Designing a minibinder for Helicobacter pylori ribulose-phosphate 3-epimerase

A phenylalanine juts from a loop of Helicobacter pylori ribulose-phosphate 3-epimerase, in a site that mixes nonpolar side chains with exposed backbone. This enzyme is the target of an 84-residue minibinder. All structures and binding effects here are predictions; nothing has been measured.

Target: MKVAPSLLSADFMHLAKEIESVSNADFLHVDVMDGHYVPNLTMGPVVLENVTQMSQVPLDVHLMVENASFFAELFAPLKPQIISIHAENEKHPHRVLQLIKNLGITPGIVLNPHTHEESIKYLLESVGLVLLMSVNPGFGGQKFLDLVLEKCLKVKELIKRYNPSCLLEVDGGVNDKNIFELQQAGVDVVVSGSYIFKSKDRKLAIEGLQNVRQSLA

Starting binder: MAKKLSQDEQAKKFIDWLENDPEGKKIFKAFKKEAKKAAKGRKYVYFQANGLQFAFDKKTGKPRKASDKEVEKAYDEFYKEKNK

Modelled complex:
């Protein structure tokens, strides 16, 4: 299992120390919000400029923005490994995915919990990653996690058929209690925030998610 | 053993950093410029840092801690407006 700690849970006042504490991760997950697509606004590229100087861990950028093309170009100088866009907000998603690819970045596509997986079937050849959101802000993670497991199985069937090299990522409520079920559902990458950053030993928490073991009831 | 700060203490410390620290002020200046353009017609723009929720008051230019419930309610109102 690949693990992507969410930087929204990190202490921005001590970003170098926070990044070192998760240096065994496979990605650093970066959420970008514009205050137009969602009511939240992230601190943007100014905070992230130092991240690429502090770490060799690849960036996994998630755009929650109205103008994905603009933000893809804005974040391209940070040389992220992945830039993902929301399927629900794009009239011409294939064009934006191609722009990201032309920037030398792996494009990804994001589905909110309510969005049917068939909506991206014909985009799968154009992306290297699918991100499934398991929760909306403020909802209980367990209920939406159950829905995510069913959706993971269905999306993995589509990936196997149309682009077998495409990664499947899940964000929301990921911890040591559900990591085995996520792996069994075909998940390749997990995003985790407070579970990792509130841990006494963050590197051990990451290793525990990476080295998945069966949970016995 | 390092003393663990409460959420309110962490929020206060981060706000003080944004307002007074040279690096924090640089970040917050860029944020405020974009926040005044965002969420037109709304009093607050929300942001996350350190695993905490904050509200930026567009009129006063002052940030404050926000609850997850406040942000959830803002999302509900935001999407109702967009769906009209």

Each variant is made from the best design so far, called the template, and compared with it. Replacements are always in the binder.

Problem: What does K32L + A49Y + N50D + F78W do?

Solution: It is predicted to impair binding greatly. Loop residue 50 trades hydrogen bonds with the target's A10 and F12 backbone for one with L8 and a salt bridge to K198. Binder Y49 adds a bond to target D11, but W78 loses packing on target V38 and P39. Position 32 makes no steady contact. The losses may outweigh the new polar contacts.

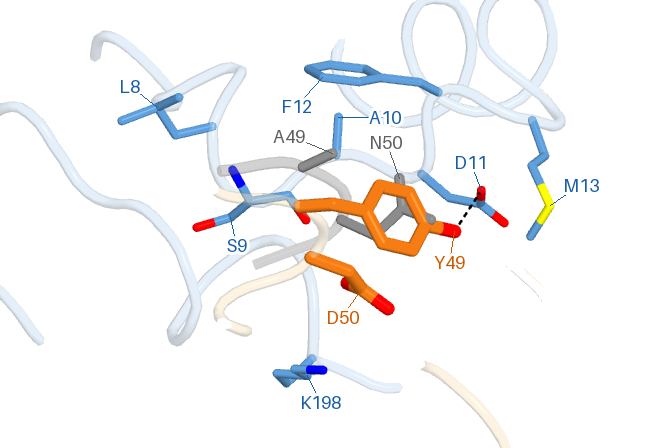
N50D and A49Y near target D11, F12 and K198, with old side chains gray, new ones orange and target residues blue. Throughout, dashed lines are the polar contacts of just the one model drawn; some don't hold up in repeat predictions, and the text doesn't count them.

Problem: How does A38N + F47V + G51K + E72N fare?

Solution: It is computed to be unfavorable. Binder N38 hydrogen-bonds to the backbone of target D34 and G35, but the smaller V47 in strand 1 no longer reaches target M43. Binder K51 loses a backbone bond to target L8 and brings positive charge near K198, a plausible further cost.

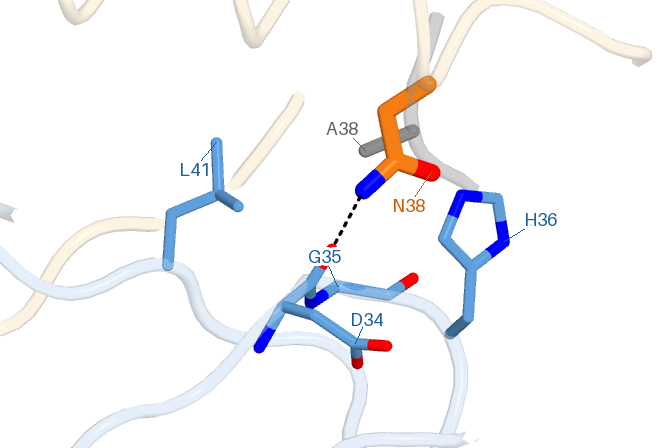
A38N beside target D34, G35 and H36.

Problem: What follows from E34Q + F47V + Q48S + E72L?

Solution: The set is predicted to destabilize the complex. Binder Q34, S48 and L72 gain contacts with target L41, G138 and F139, respectively, yet V47 again loses target M43. The missing aromatic ring is a suspect, though no variant isolates it.

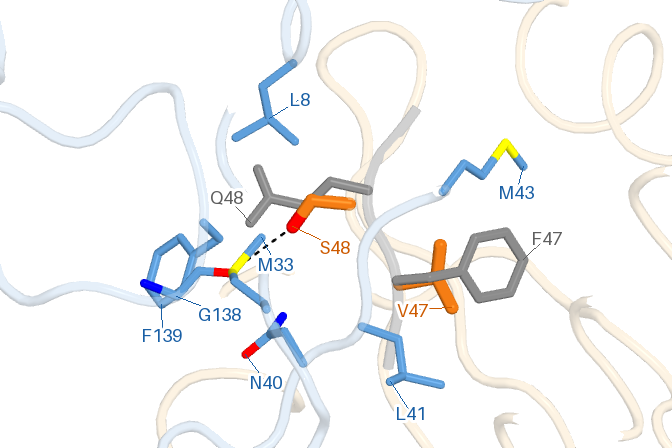
Q48S and F47V near target L8, M43 and G138.

Problem: What about N50S alone?

Solution: It is predicted to improve binding and becomes the template. Asparagine lay against target D11 and bonded to the A10 and F12 backbone. Serine makes backbone bonds with target L8 and A10, plus a side-chain bond to the A10 backbone. A short hydroxyl probably lets the two loops fit closely.

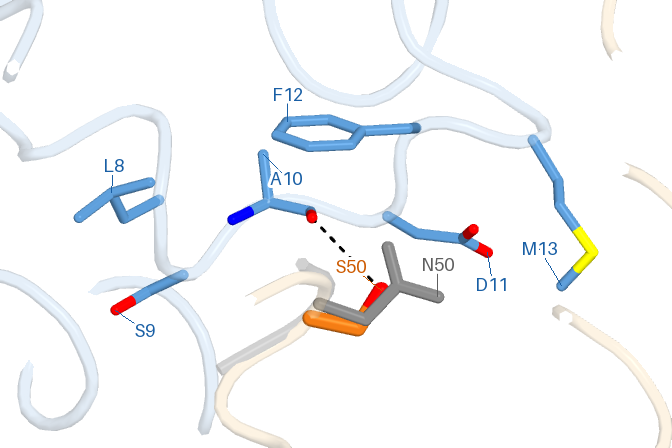
N50S against the target loop around A10 and D11.

Problem: How does E34M + A39Q + Q48I + Y75A compare?

Solution: It is computed to be favorable, and all four replacements carry forward. Where glutamine only grazed the target, I48 in strand 1 nestles against target L8, M33 and N40 and forms a backbone bond with L41. Isoleucine suits both a strand and this largely nonpolar patch. Binder Q39 bonds to the backbone of target G35 and P39, while A75 gives up tyrosine's bond to N40. The credit cannot be divided.

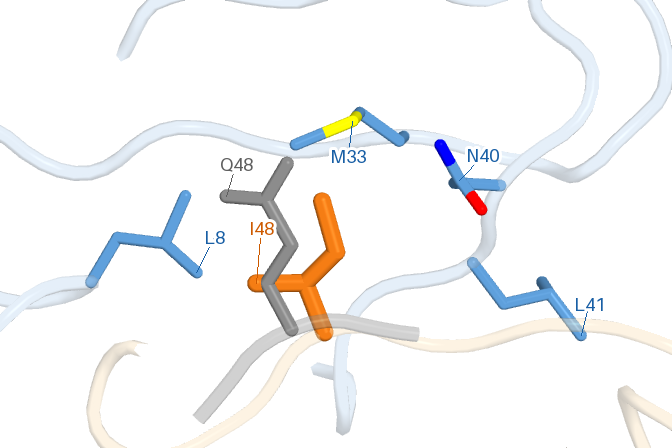
Q48I among target L8, M33, N40 and L41.

Problem: What is the effect of A74G?

Solution: It is computed to be about neutral, so the template stays. Neither residue at this helix 3 position steadily touches the target.

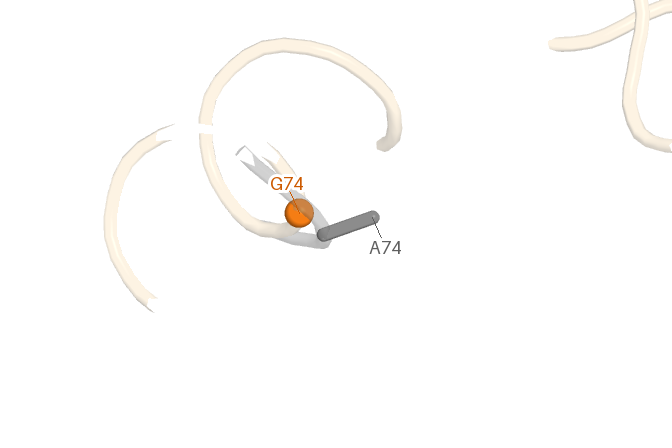
A74G, with no target residue close enough to draw.

Problem: What happens with A30L?

Solution: It is predicted to destabilize the complex strongly. Alanine in helix 2 rested on target V46, whereas leucine meets P45, and binder K26 loses its salt bridge to target E49. The extra bulk may displace the helix.

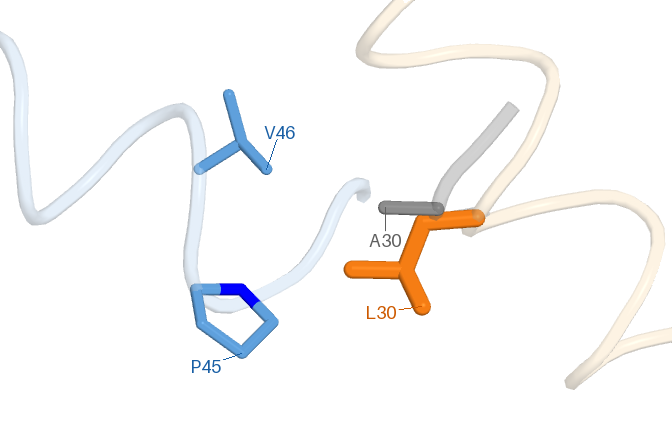
A30L beside target P45 and V46.

Problem: What does K13E + A35L + Y44I + D57N do?

Solution: The set is predicted to stabilize the complex and becomes the template. Binder L35 in helix 2 packs against target L41, which alanine scarcely reached. Position 13 keeps its contact with target M13, while 44 and 57 stay off the interface. Better burial of target L41 is a plausible but untested cause.

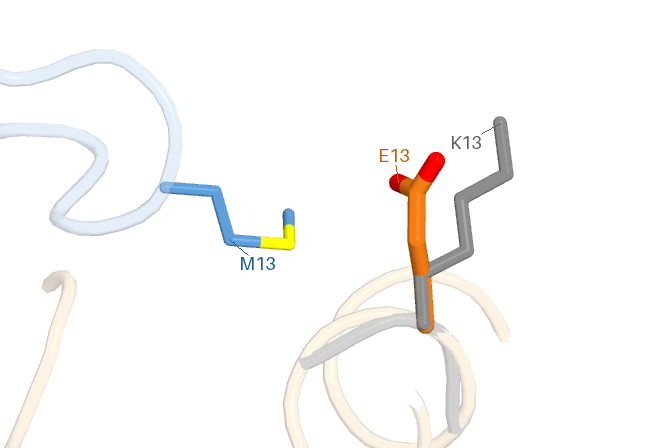
K13E beside target M13.

Problem: How does F31Y + F47I + A49W + S50V fare?

Solution: It is computed to be highly unfavorable. No reliable binding pose emerges, so the new contacts are unknown. In the template, binder F31 and F47 cover target L41, A49 meets target F12, and S50 bonds to the target backbone through a hydroxyl that valine lacks.

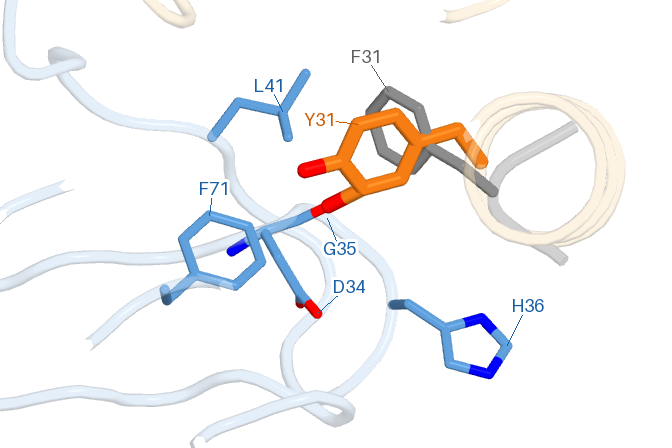
F31Y near target H36, L41 and F71, with the old binder laid onto the new pose.

Problem: What follows from E13A + I48R + S50D + F78W?

Solution: This variant is predicted to impair binding severely. Binder A13 and R48 retain the old contacts, but D50 loses bonds to target L8 and A10 and sits near the acidic D11, suggesting repulsion. Binder W78 also loses packing on target G35 and V38.

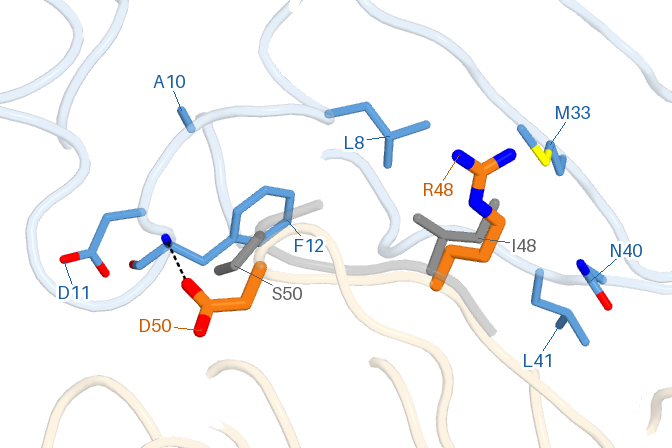
I48R and S50D near target L8, D11 and M33.

Problem: What about E13Y + W17V + Y46H + K82N?

Solution: Together they are computed to be very unfavorable. Binder H46 keeps its backbone bond to target L41, but N82 loses lysine's salt bridge to target E66 and its bond to H36. In helix 1, Y13 shifts from target M13 to H14, and V17 offers M13 a smaller surface. Any of these could contribute.

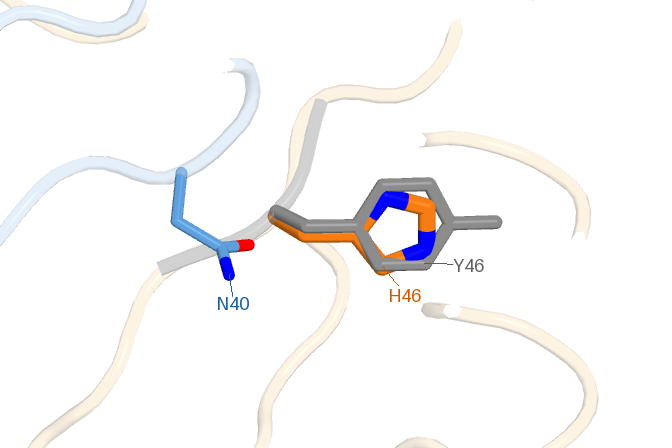
Y46H beside target N40.

Problem: What is the effect of S50A?

Solution: It is predicted to impair binding. Alanine keeps the backbone bond to target L8 but loses serine's bonds to the A10 and F12 backbone. This suggests that the hydroxyl matters in addition to small size.

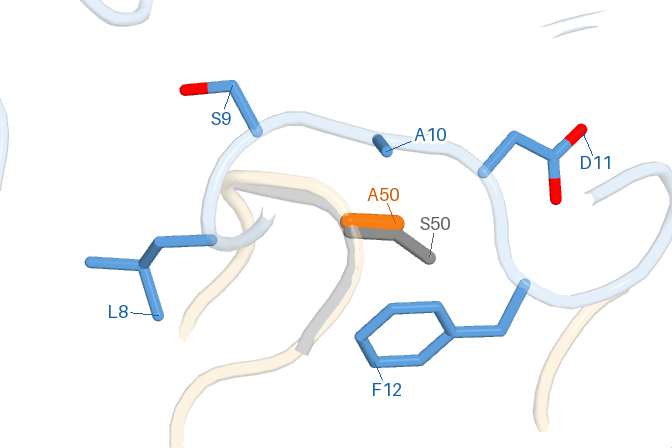
S50A near target L8, A10 and F12.

Problem: What happens with P63A?

Solution: Predicted binding is essentially unchanged, and the template stays. This strand 3 position has no steady target contact before or after.

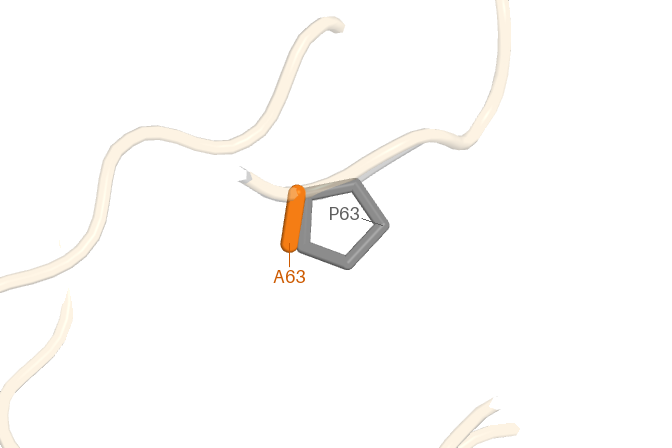
P63A, with no target residue within drawing range.

Problem: How does E13Q + L35A + S50N + A75S compare?

Solution: It is computed to be roughly neutral and is not kept. Binder A35 largely releases target L41, N50 trades a bond to target A10 for one to D11, and S75 adds contact with target P39. Gains may offset losses, so neither L35 nor S50 appears indispensable.

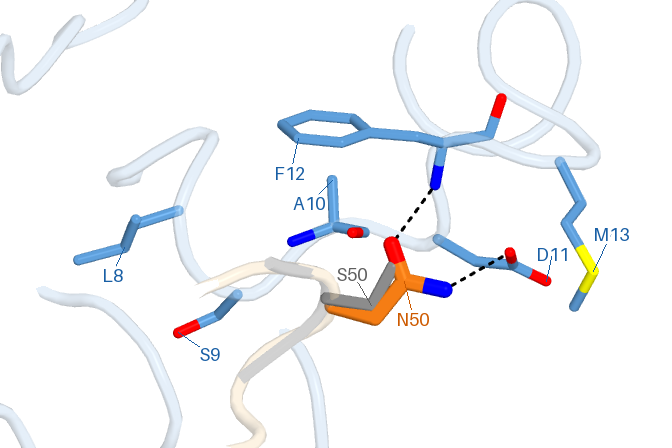
S50N near target A10, D11 and F12.

Problem: What does F14V + L18Y + F47N + V71S do?

Solution: It is predicted to destabilize the complex greatly, leaving no trustworthy pose to interpret. The original side chains covered target F12, M13, L41, M43 and F139. Making them smaller or more polar probably erodes that hydrophobic cover.

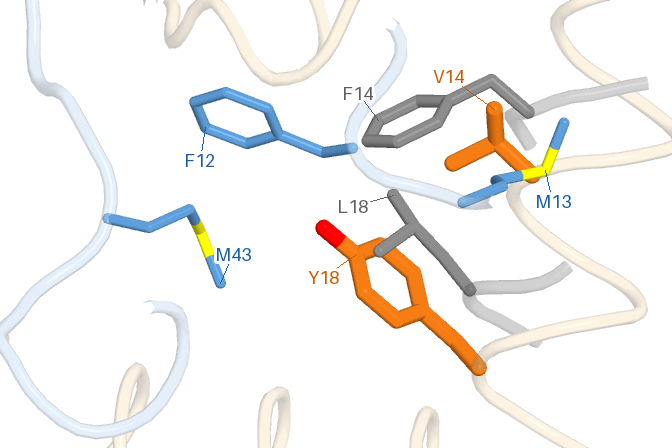
F14V and L18Y near target F12, M13 and M43.

Problem: What follows from F31I + Q39N + Y46L + S50E?

Solution: The combination is computed to be strongly unfavorable, and its pose is too uncertain to explain why. It removes the ring lying on target L41, T42 and M43, shortens a side chain bonded to target G35 and P39, and may put negative charge near target D11.

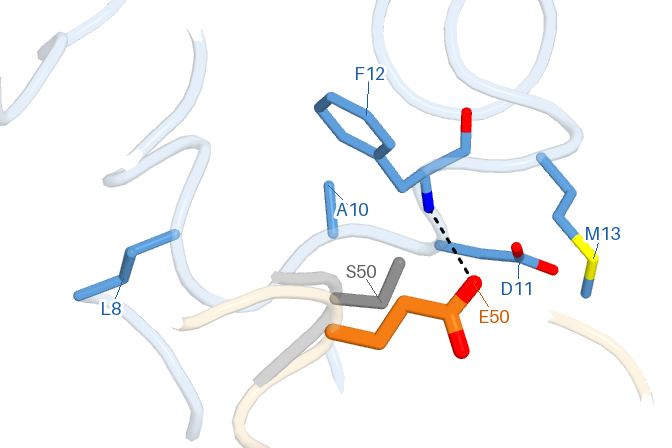
S50E near target A10, D11 and F12.

Problem: What about E23K?

Solution: Predicted binding stays about the same, and the template is retained. Neither charge at this helix 2 position makes steady contact with the target.

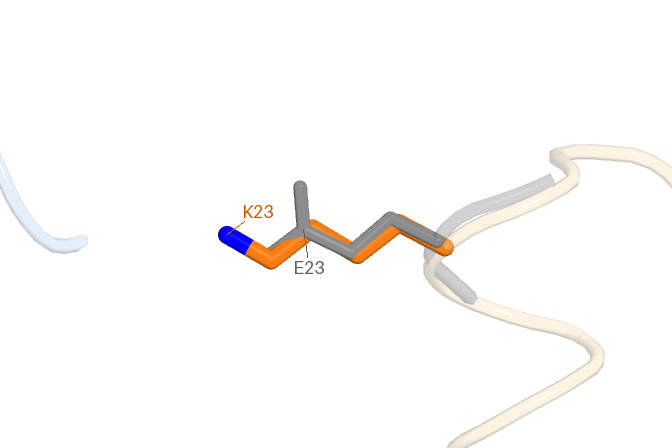
E23K, with no target residue near enough to show.

The best design carries K13E + E34M + A35L + A39Q + Y44I + Q48I + N50S + D57N + Y75A. It is predicted to bind far better than the start, with a confidently modelled interface.

Final binder: MAKKLSQDEQAKEFIDWLENDPEGKKIFKAFKKMLKKAQKGRKIVYFIASGLQFAFNKKTGKPRKASDKEVEKAADEFYKEKNK

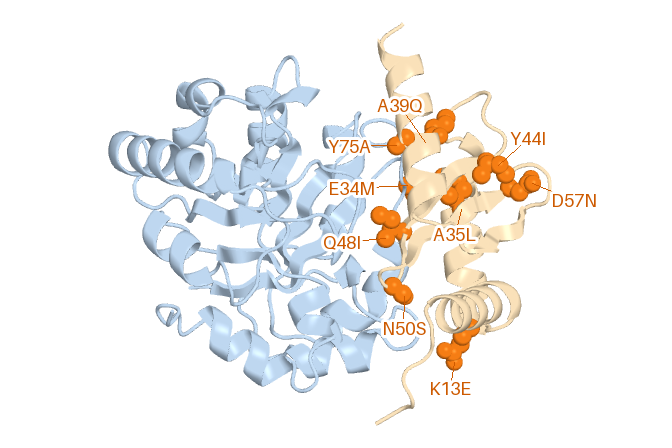
The final complex, with the target pale blue, the binder pale orange and side chains that differ from the start as orange spheres.

The predictions favor broad hydrophobic cover: binder F14, W17 and L18 over the target's F12, M13 and M43 patch; binder F31, M34, L35 and F47 around target L41; and binder I48 against target L8 and M33. They also favor hydrogen bonds to exposed target backbone, from strand 1, Q39 and a small, neutral, polar residue at 50, preferably serine. In helix 3, they support keeping F78 on the target's H36 to P39 loop and K82 paired with target E66.

They disfavor bulk at binder position 30 and loss of side-chain hydrogen bonding at 50. Less certainly, because these replacements came in groups, they warn against an acid at 50, tryptophan at 78 and removing the aromatic ring at 47.